User: The target is UPF0225 protein DAI18_16405, from bacteria.

Target sequence: MTKHRSEPRFDPESPCPCGRPAALVECCWPRLAGRLPAPTAEALMRSRYTAYVLEHAEYLLLSWHPDTRPDALDFDEPLKWTGLQIESTEAGGENDSEGTVTYVARYKLGGRARKIREKSRFTRVDGRWVYVDGDIDD

Starting binder: NKLLLELEELLKKIEENAEYPADLFEKFQETYWELSDSGDYSDEEFEKADKYQKRVSYLKAMKAKELKRR

Structure prediction before any mutation:
């Protein structure tokens, strides 16, 4: 009888998980929905974080460089994202072909707060920004 | 918990501001991360902090939208 959670519809007034001061529908959602490309590496990073929060596997795989893309993504861990902090960027602007974004993503797992710091690399494939890989710091 | 009390006070100041109090939003976020990173909280205390964070996130989006309409 436990009805599966059909994918819950988000509230259009929900704040964007990426932390920018805007509703999701005016921030990351147009990118996740395929309506607008991310104009910069930072915008792509923010959209990918939001996709992890929403468990939007299709967008994550689509925005991943083909050479580094995993075959599938797994959201079985009961992890709850609690915030994204962009620390710095190198290149990755609208006129660039490469860039990096260094960030801290925080989450809660098993009642404990945890964080990941990564310097992620981005490049353009067919004119679109995609995630390549990154270095996770201790 | 001192950090939790500070979060509560910041939320009240944010709610009282008719405009977009950017400095208060920044301070709230820094204080929330300090609490989270410290590990020094009970489950109940973190649940309260999380509730405040959700409210602040809504206020941030709402007040930013109102600022753009002006």
């Amino acid at each position: 009888m436990t009805k599966h959670r059909s994918e819950p519809r988000f509230d259009p007034e929900s704040p964007c998980p990426c932390g920018r001061p805007a509703a999701l529908v005016e921030c990351c959602w147009p990118r996740l929905a395929g309506r607008l490309p991310a104009p910069t590496a930072e915008a792509l990073m923010r959209s990918r974080y939001t996709a992890y929060v929403l468990e939007h596997a299709e967008y994550l795989l689509l925005s991943w460089h083909p050479d580094t893309r995993p075959d599938a993504l797994d959201f079985d861990e009961p992890l709850k994202w609690t915030g994204l902090q962009i620390e710095s960027t190198e290149a990755g602007g609208e006129n660039d072909s490469e860039g990096t974004v260094t960030y801290v993503a925080r989450y809660k797992l098993g009642g404990r707060a945890r964080k990941i710091r990564e310097k992620s690399r981005f490049t353009r494939v067919d004119g679109r920004w995609v995630y390549v890989d990154g270095d996770i710091d201790d | 918990n001192k950090l939790l009390l500070e979060l509560e006070e910041l939320l009240k100041k944010i709610e009282e501001n008719a405009e977009y109090p950017a400095d208060l939003f920044e301070k709230f976020q820094e204080t929330y991360w300090e609490l989270s990173d410290s590990g020094d909280y009970s489950d109940e205390e973190f649940e309260k902090a999380d509730k405040y964070q959700k409210r602040v996130s809504y206020l941030k989006a709402m007040k930013a939208k109102e600022l753009k309409r002006r």

Expert: All structures and binding outcomes here are computed predictions, with no experimental measurement behind them.

User: The binder's Asp37, on its second helix, forms salt bridges with the target's Arg106 and Lys115. What does D37S do?

Expert: It ranks far worse, with no reliable binding pose. Serine is short and neutral, so the likely cost is the negative charge that pairs with both basic residues.

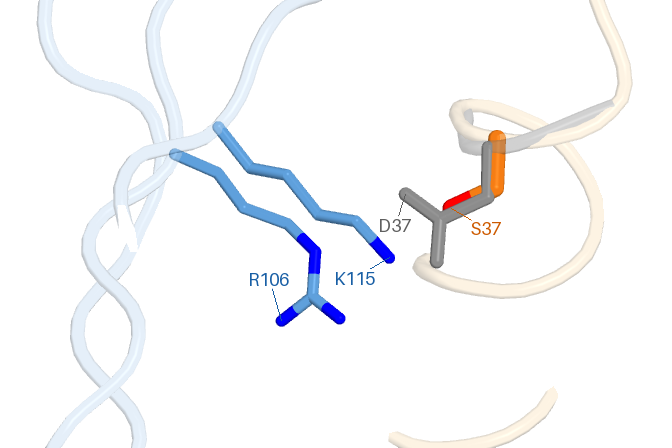
D37S overlaid on the earlier pose, with the old side chain gray, the new one orange and the target's Arg106 and Lys115 blue. Only one of the repeated predictions is pictured each time, with dashes for its possible hydrogen bonds; the text counts only contacts that most of the models share.

User: On the third helix, Ala61 rests against the target's Pro15 and Ala22, and Ala64 against its Pro21. What about A61Q+A64G?

Expert: The pair ranks far worse and leaves the placement uncertain. Glutamine brings a polar group to a nonpolar patch, while glycine removes a methyl and can weaken a helix. Either could be responsible.

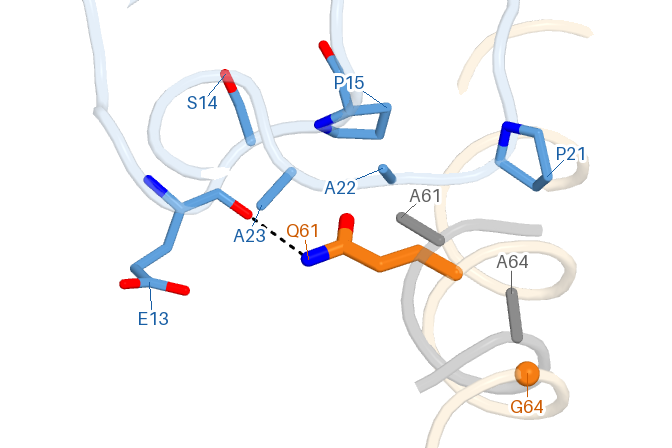
A61Q+A64G near the target's Pro15, Pro21 and Ala22.

User: Phe46, also on the third helix, lies against the target's Lys108. How does F46I fare?

Expert: It ranks worse. Isoleucine only grazes Lys108, probably because it lacks the ring's reach and broad face for covering lysine's hydrocarbon stem.

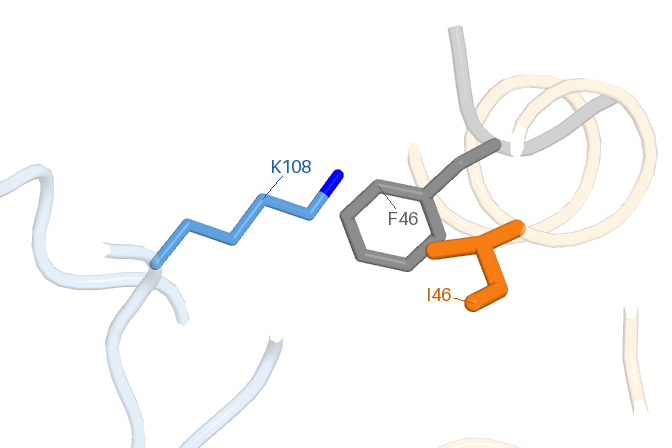
F46I beside the target's Lys108.

User: And F46V, at that same Lys108 contact?

Expert: This also ranks worse. Valine hardly reaches the lysine, suggesting that hydrophobicity alone is not enough here.

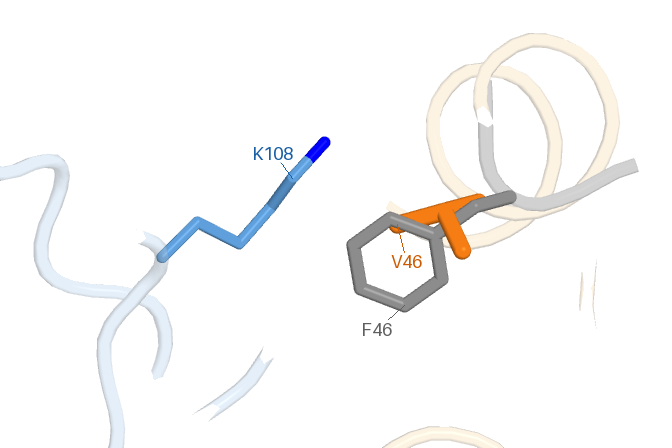
F46V beside the target's Lys108.

User: Lys65, late in the third helix, makes a salt bridge with the target's Glu26. What happens with K65R?

Expert: The variant ranks better and becomes the working design. Arg65 pairs with both Glu26 and the target's Glu13, plausibly because its broad guanidinium group can span two carboxylates.

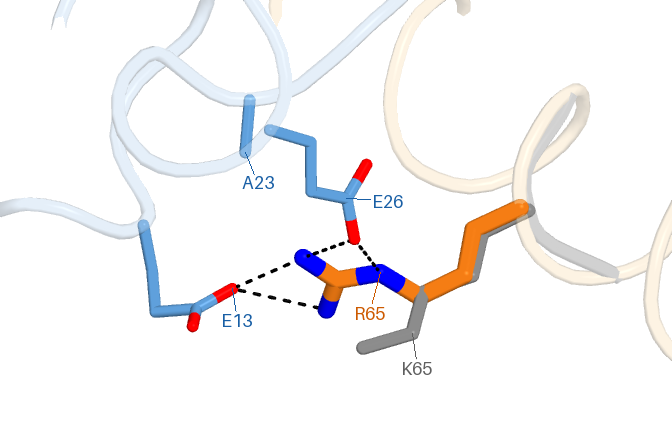
K65R with the target's Glu13 and Glu26.

User: In this design, Ala61 sits against the target's Ala22. What does A61M give?

Expert: The ranking is about level, so Ala61 stays. Methionine contacts the target's Pro15, Pro21, Ala22 and Ala23, but the binder's Tyr20 loses its packing on Pro21. The gain and loss may cancel.

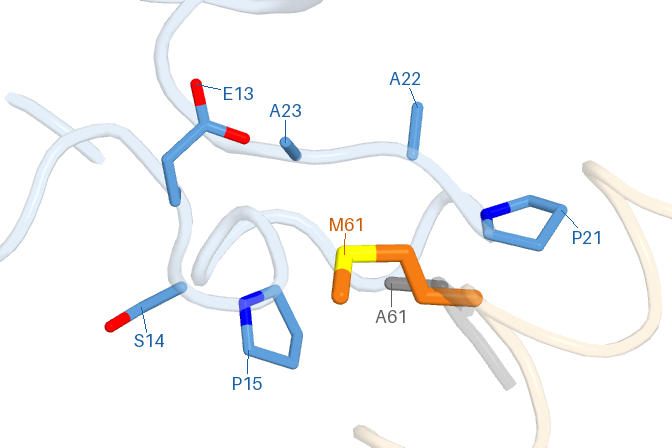
A61M among the target's Pro15, Pro21, Ala22 and Ala23.

User: Along the third helix, Gln53 hydrogen-bonds to the backbone of the target's Thr82, and Ser57 touches its Pro15. How about Q53I+S57W?

Expert: Together they rank far worse, and no dependable pose emerges. Isoleucine's side chain cannot make that hydrogen bond, and tryptophan may crowd Pro15, but their effects cannot be separated.

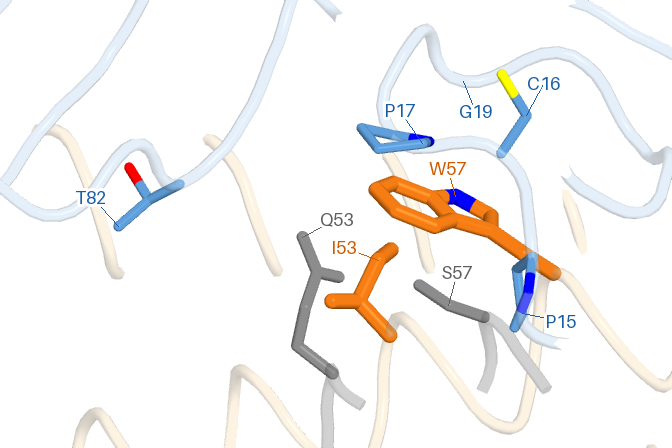
Q53I+S57W near the target's Pro15 and Thr82.

User: Arg65 bridges the target's Glu13 and Glu26. Where does R65N land?

Expert: It ranks worse. Asparagine just brushes Glu26, and both salt bridges disappear. The binder's Gly39 and Tyr41 gain contacts with the target's Arg112, and Ala61 with Pro15, but these apparently do not make up for the lost charge and reach.

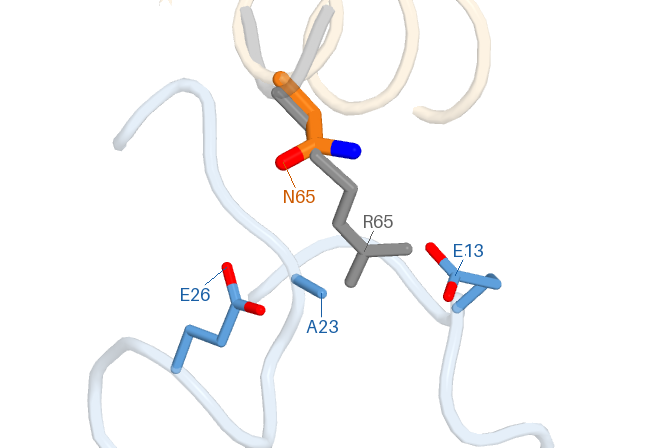
R65N with the target's Glu13 and Glu26.

User: What if D37A replaces the aspartate paired with the target's Arg106 and Lys115?

Expert: The result ranks far worse, without a trustworthy pose. A methyl group can form neither salt bridge, which likely explains it.

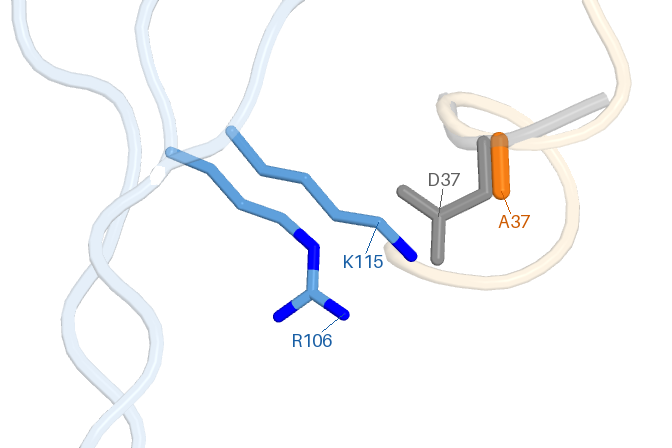
D37A overlaid on the earlier pose, beside the target's Arg106 and Lys115.

User: Trp33, on the second helix, lies across the target's Gln85 and Arg106. What is the effect of W33E?

Expert: It ranks far worse, and the binder has no convincing placement. Glutamate could in principle pair with arginine, but this site seems to need a ring's flat packing surface.

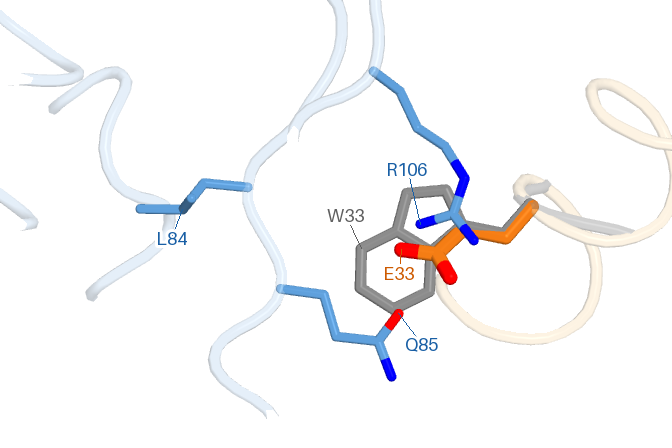
W33E overlaid on the earlier pose, near the target's Gln85 and Arg106.

User: With Arg65 now present, how does D37S do at the Arg106 and Lys115 contact?

Expert: Once again it ranks far worse, with an uncertain pose. The extra salt bridge at position 65 apparently cannot substitute for these two.

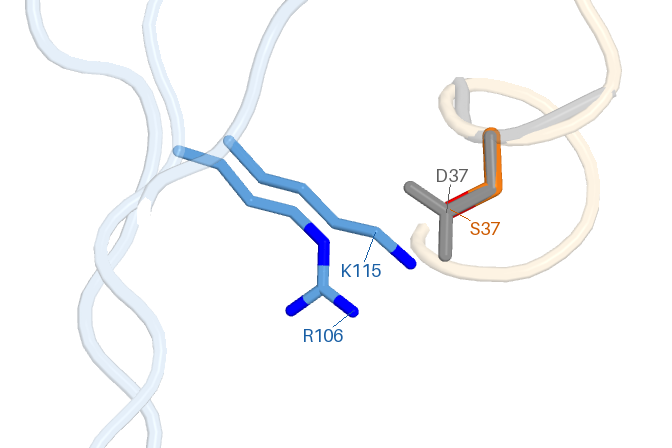
D37S overlaid on the earlier pose, beside the target's Arg106 and Lys115.

User: Tyr20, in a binder loop, packs against the target's Pro21. What comes of Y20S?

Expert: That ranks far worse. Serine makes no consistent contact with the target. Aromatic rings stack well on proline, so losing the ring may matter, though tyrosine could also support the binder's own fold.

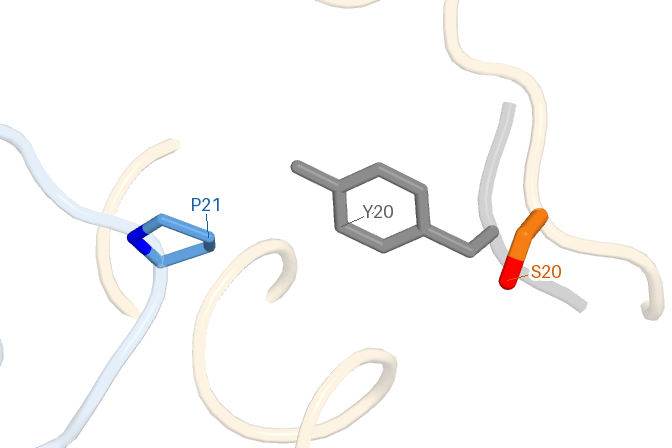
Y20S beside the target's Pro21.

User: How does D37L compare with the aspartate bridging the target's Arg106 and Lys115?

Expert: Leucine ranks far worse and yields no reliable pose. It branches much as aspartate does, so alongside serine and alanine it points to charge as the missing feature.

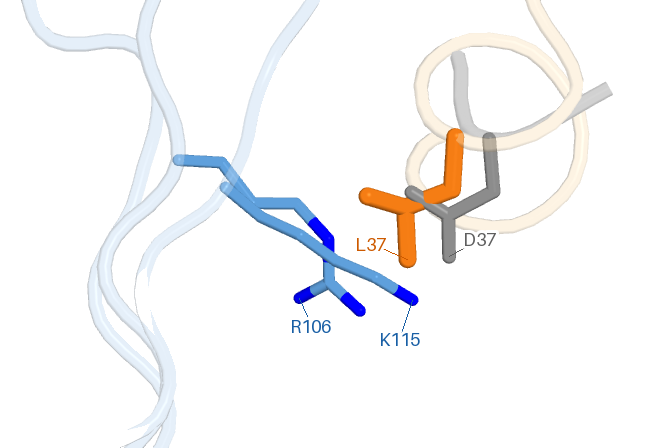
D37L overlaid on the earlier pose, beside the target's Arg106 and Lys115.

User: Asp50, on the third helix, only grazes the target's Lys80. What about D50I?

Expert: This ranks better, and Ile50 joins the working design. It touches the target's Thr82 and Lys108 only lightly. Elsewhere, the binder's Glu47 gains a salt bridge with Lys108, while Gly39's backbone hydrogen-bonds to the target's Arg112 and Tyr41 packs against it. Isoleucine's own contacts explain little, so the benefit may be indirect.

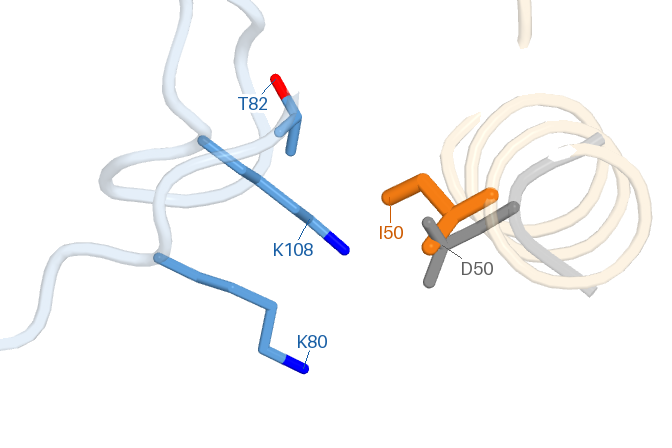
D50I near the target's Lys80, Thr82 and Lys108.

User: On the second helix, Tyr32 brushes the target's Thr82, and Ser36 brushes its Arg106 and Ala113. What does Y32E+S36A do?

Expert: The combination ranks far worse. Glu32 has no lasting target contact, while Ala36 keeps serine's light ones. The binder's Gln53 gains a hydrogen bond to Thr82's backbone, but Arg65 loses its bridge to Glu26. Removing the ring may disturb packing, although neither mutation is tested alone.

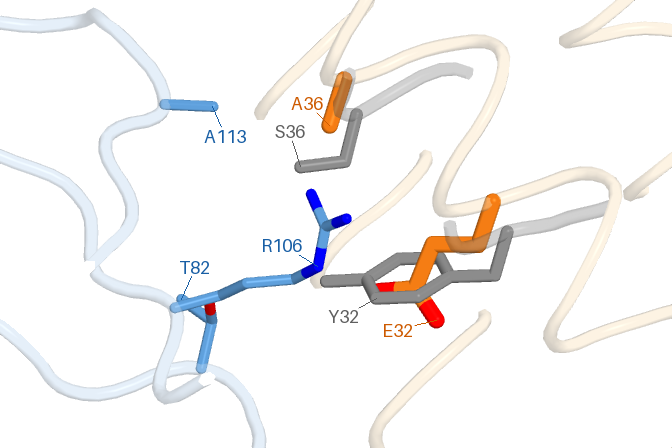
Y32E+S36A near the target's Thr82, Arg106 and Ala113.

User: Tyr32 lightly touches the target's Thr82, and Trp33 covers its Gln85 and Arg106. How does Y32F+W33F fare?

Expert: It ranks better, and both mutations enter the working design. Phe32 packs against Thr82, and Phe33 adds the target's Gly83 to tryptophan's contacts. The binder's Ile50 now packs on Thr82 too, Gln53 hydrogen-bonds to that residue's backbone, and Glu47 pairs with Lys80. The smaller rings may let the helices settle closer to this strand, but the credit belongs to the pair.

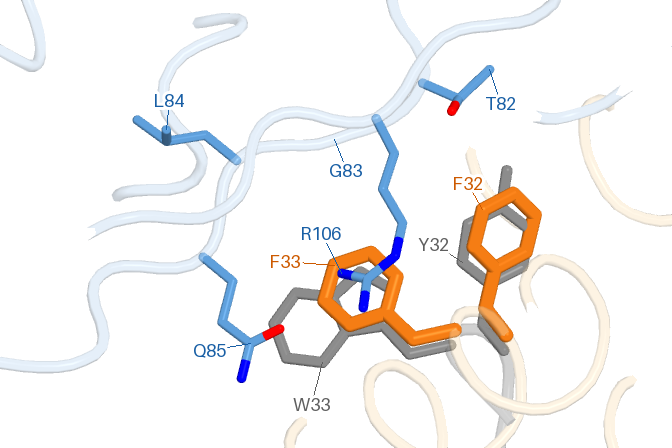
Y32F+W33F with the target's Thr82, Gly83, Gln85 and Arg106.

User: Ala61 currently rests on the target's Pro15 and Ala22. What happens with A61Y?

Expert: Tyrosine ranks far worse, with no credible pose. Since flexible methionine is tolerated here, the trouble is probably a bulky, rigid ring that cannot bend to fit.

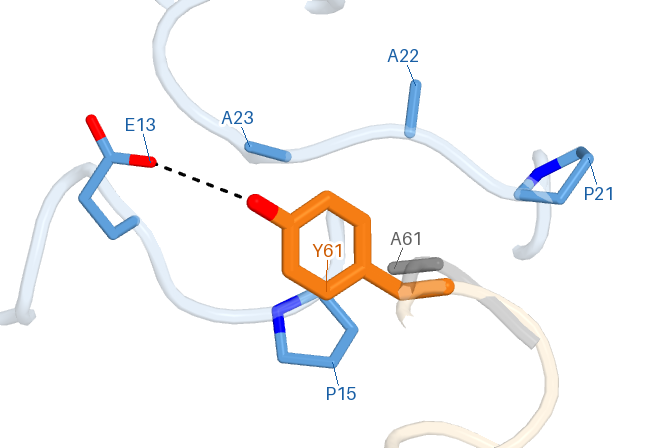
A61Y near the target's Pro15, Pro21 and Ala22.

User: Ala64 contacts the target's Pro21, and Arg65 pairs with its Glu13 and Glu26. What about A64Y+R65M?

Expert: This variant ranks far worse. Tyr64 still packs on Pro21, but Met65 merely skims the target's Glu13, Ala23 and Glu26, and the binder's Glu47 loses its bridge to Lys80. Losing the positive charge probably contributes, as with R65N, while tyrosine's share is unknown.

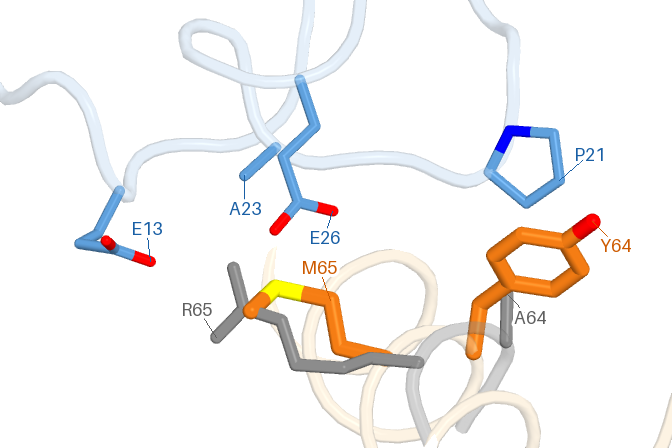
A64Y+R65M near the target's Glu13, Pro21 and Glu26.

User: Which design comes out best overall?

Expert: The one carrying Y32F+W33F+D50I+K65R. It ranks far better than the starting binder, and its interface is predicted with confidence.

Final sequence: NKLLLELEELLKKIEENAEYPADLFEKFQETFFELSDSGDYSDEEFEKAIKYQKRVSYLKAMKARELKRR

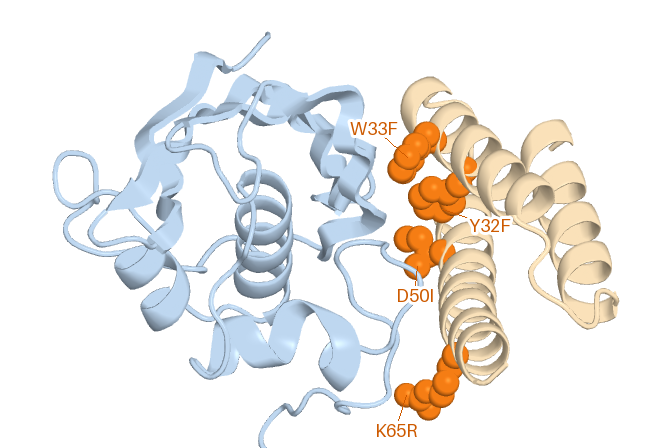
The final complex, with the target pale blue, the binder pale orange and the side chains that differ from the start as orange spheres.

User: What does this target want from a binder?

Expert: The predictions favor complementary charges at two sites. Binder position 37 calls for an acid, here aspartate, facing the target's Arg106 and Lys115. Position 65 calls for a long positive side chain, preferably arginine, facing its Glu13 and Glu26. The binder's Asp43 and Glu47 also pair with Lys108, and Glu47 with Lys80, though neither is varied.

Aromatic rings carry much of the modelled packing: Tyr20 on the target's Pro21, Phe46 on its Lys108 and Ala113, and the Phe32 and Phe33 pair across its Thr82, Gly83, Gln85 and Arg106. Isoleucine is preferred to aspartate at position 50, beside Thr82.

Near the target's Pro15 and Pro21, the predictions support keeping the binder's small Ser57, Ala61 and Ala64, with methionine tolerated at 61. Evidence for Ser57, Ala64 and the hydrogen-bonding Gln53 comes only from paired mutations. The changes to avoid are neutral residues at 37 or 65, loss of the ring at 20, 33 or 46, and a bulky, rigid ring at 61.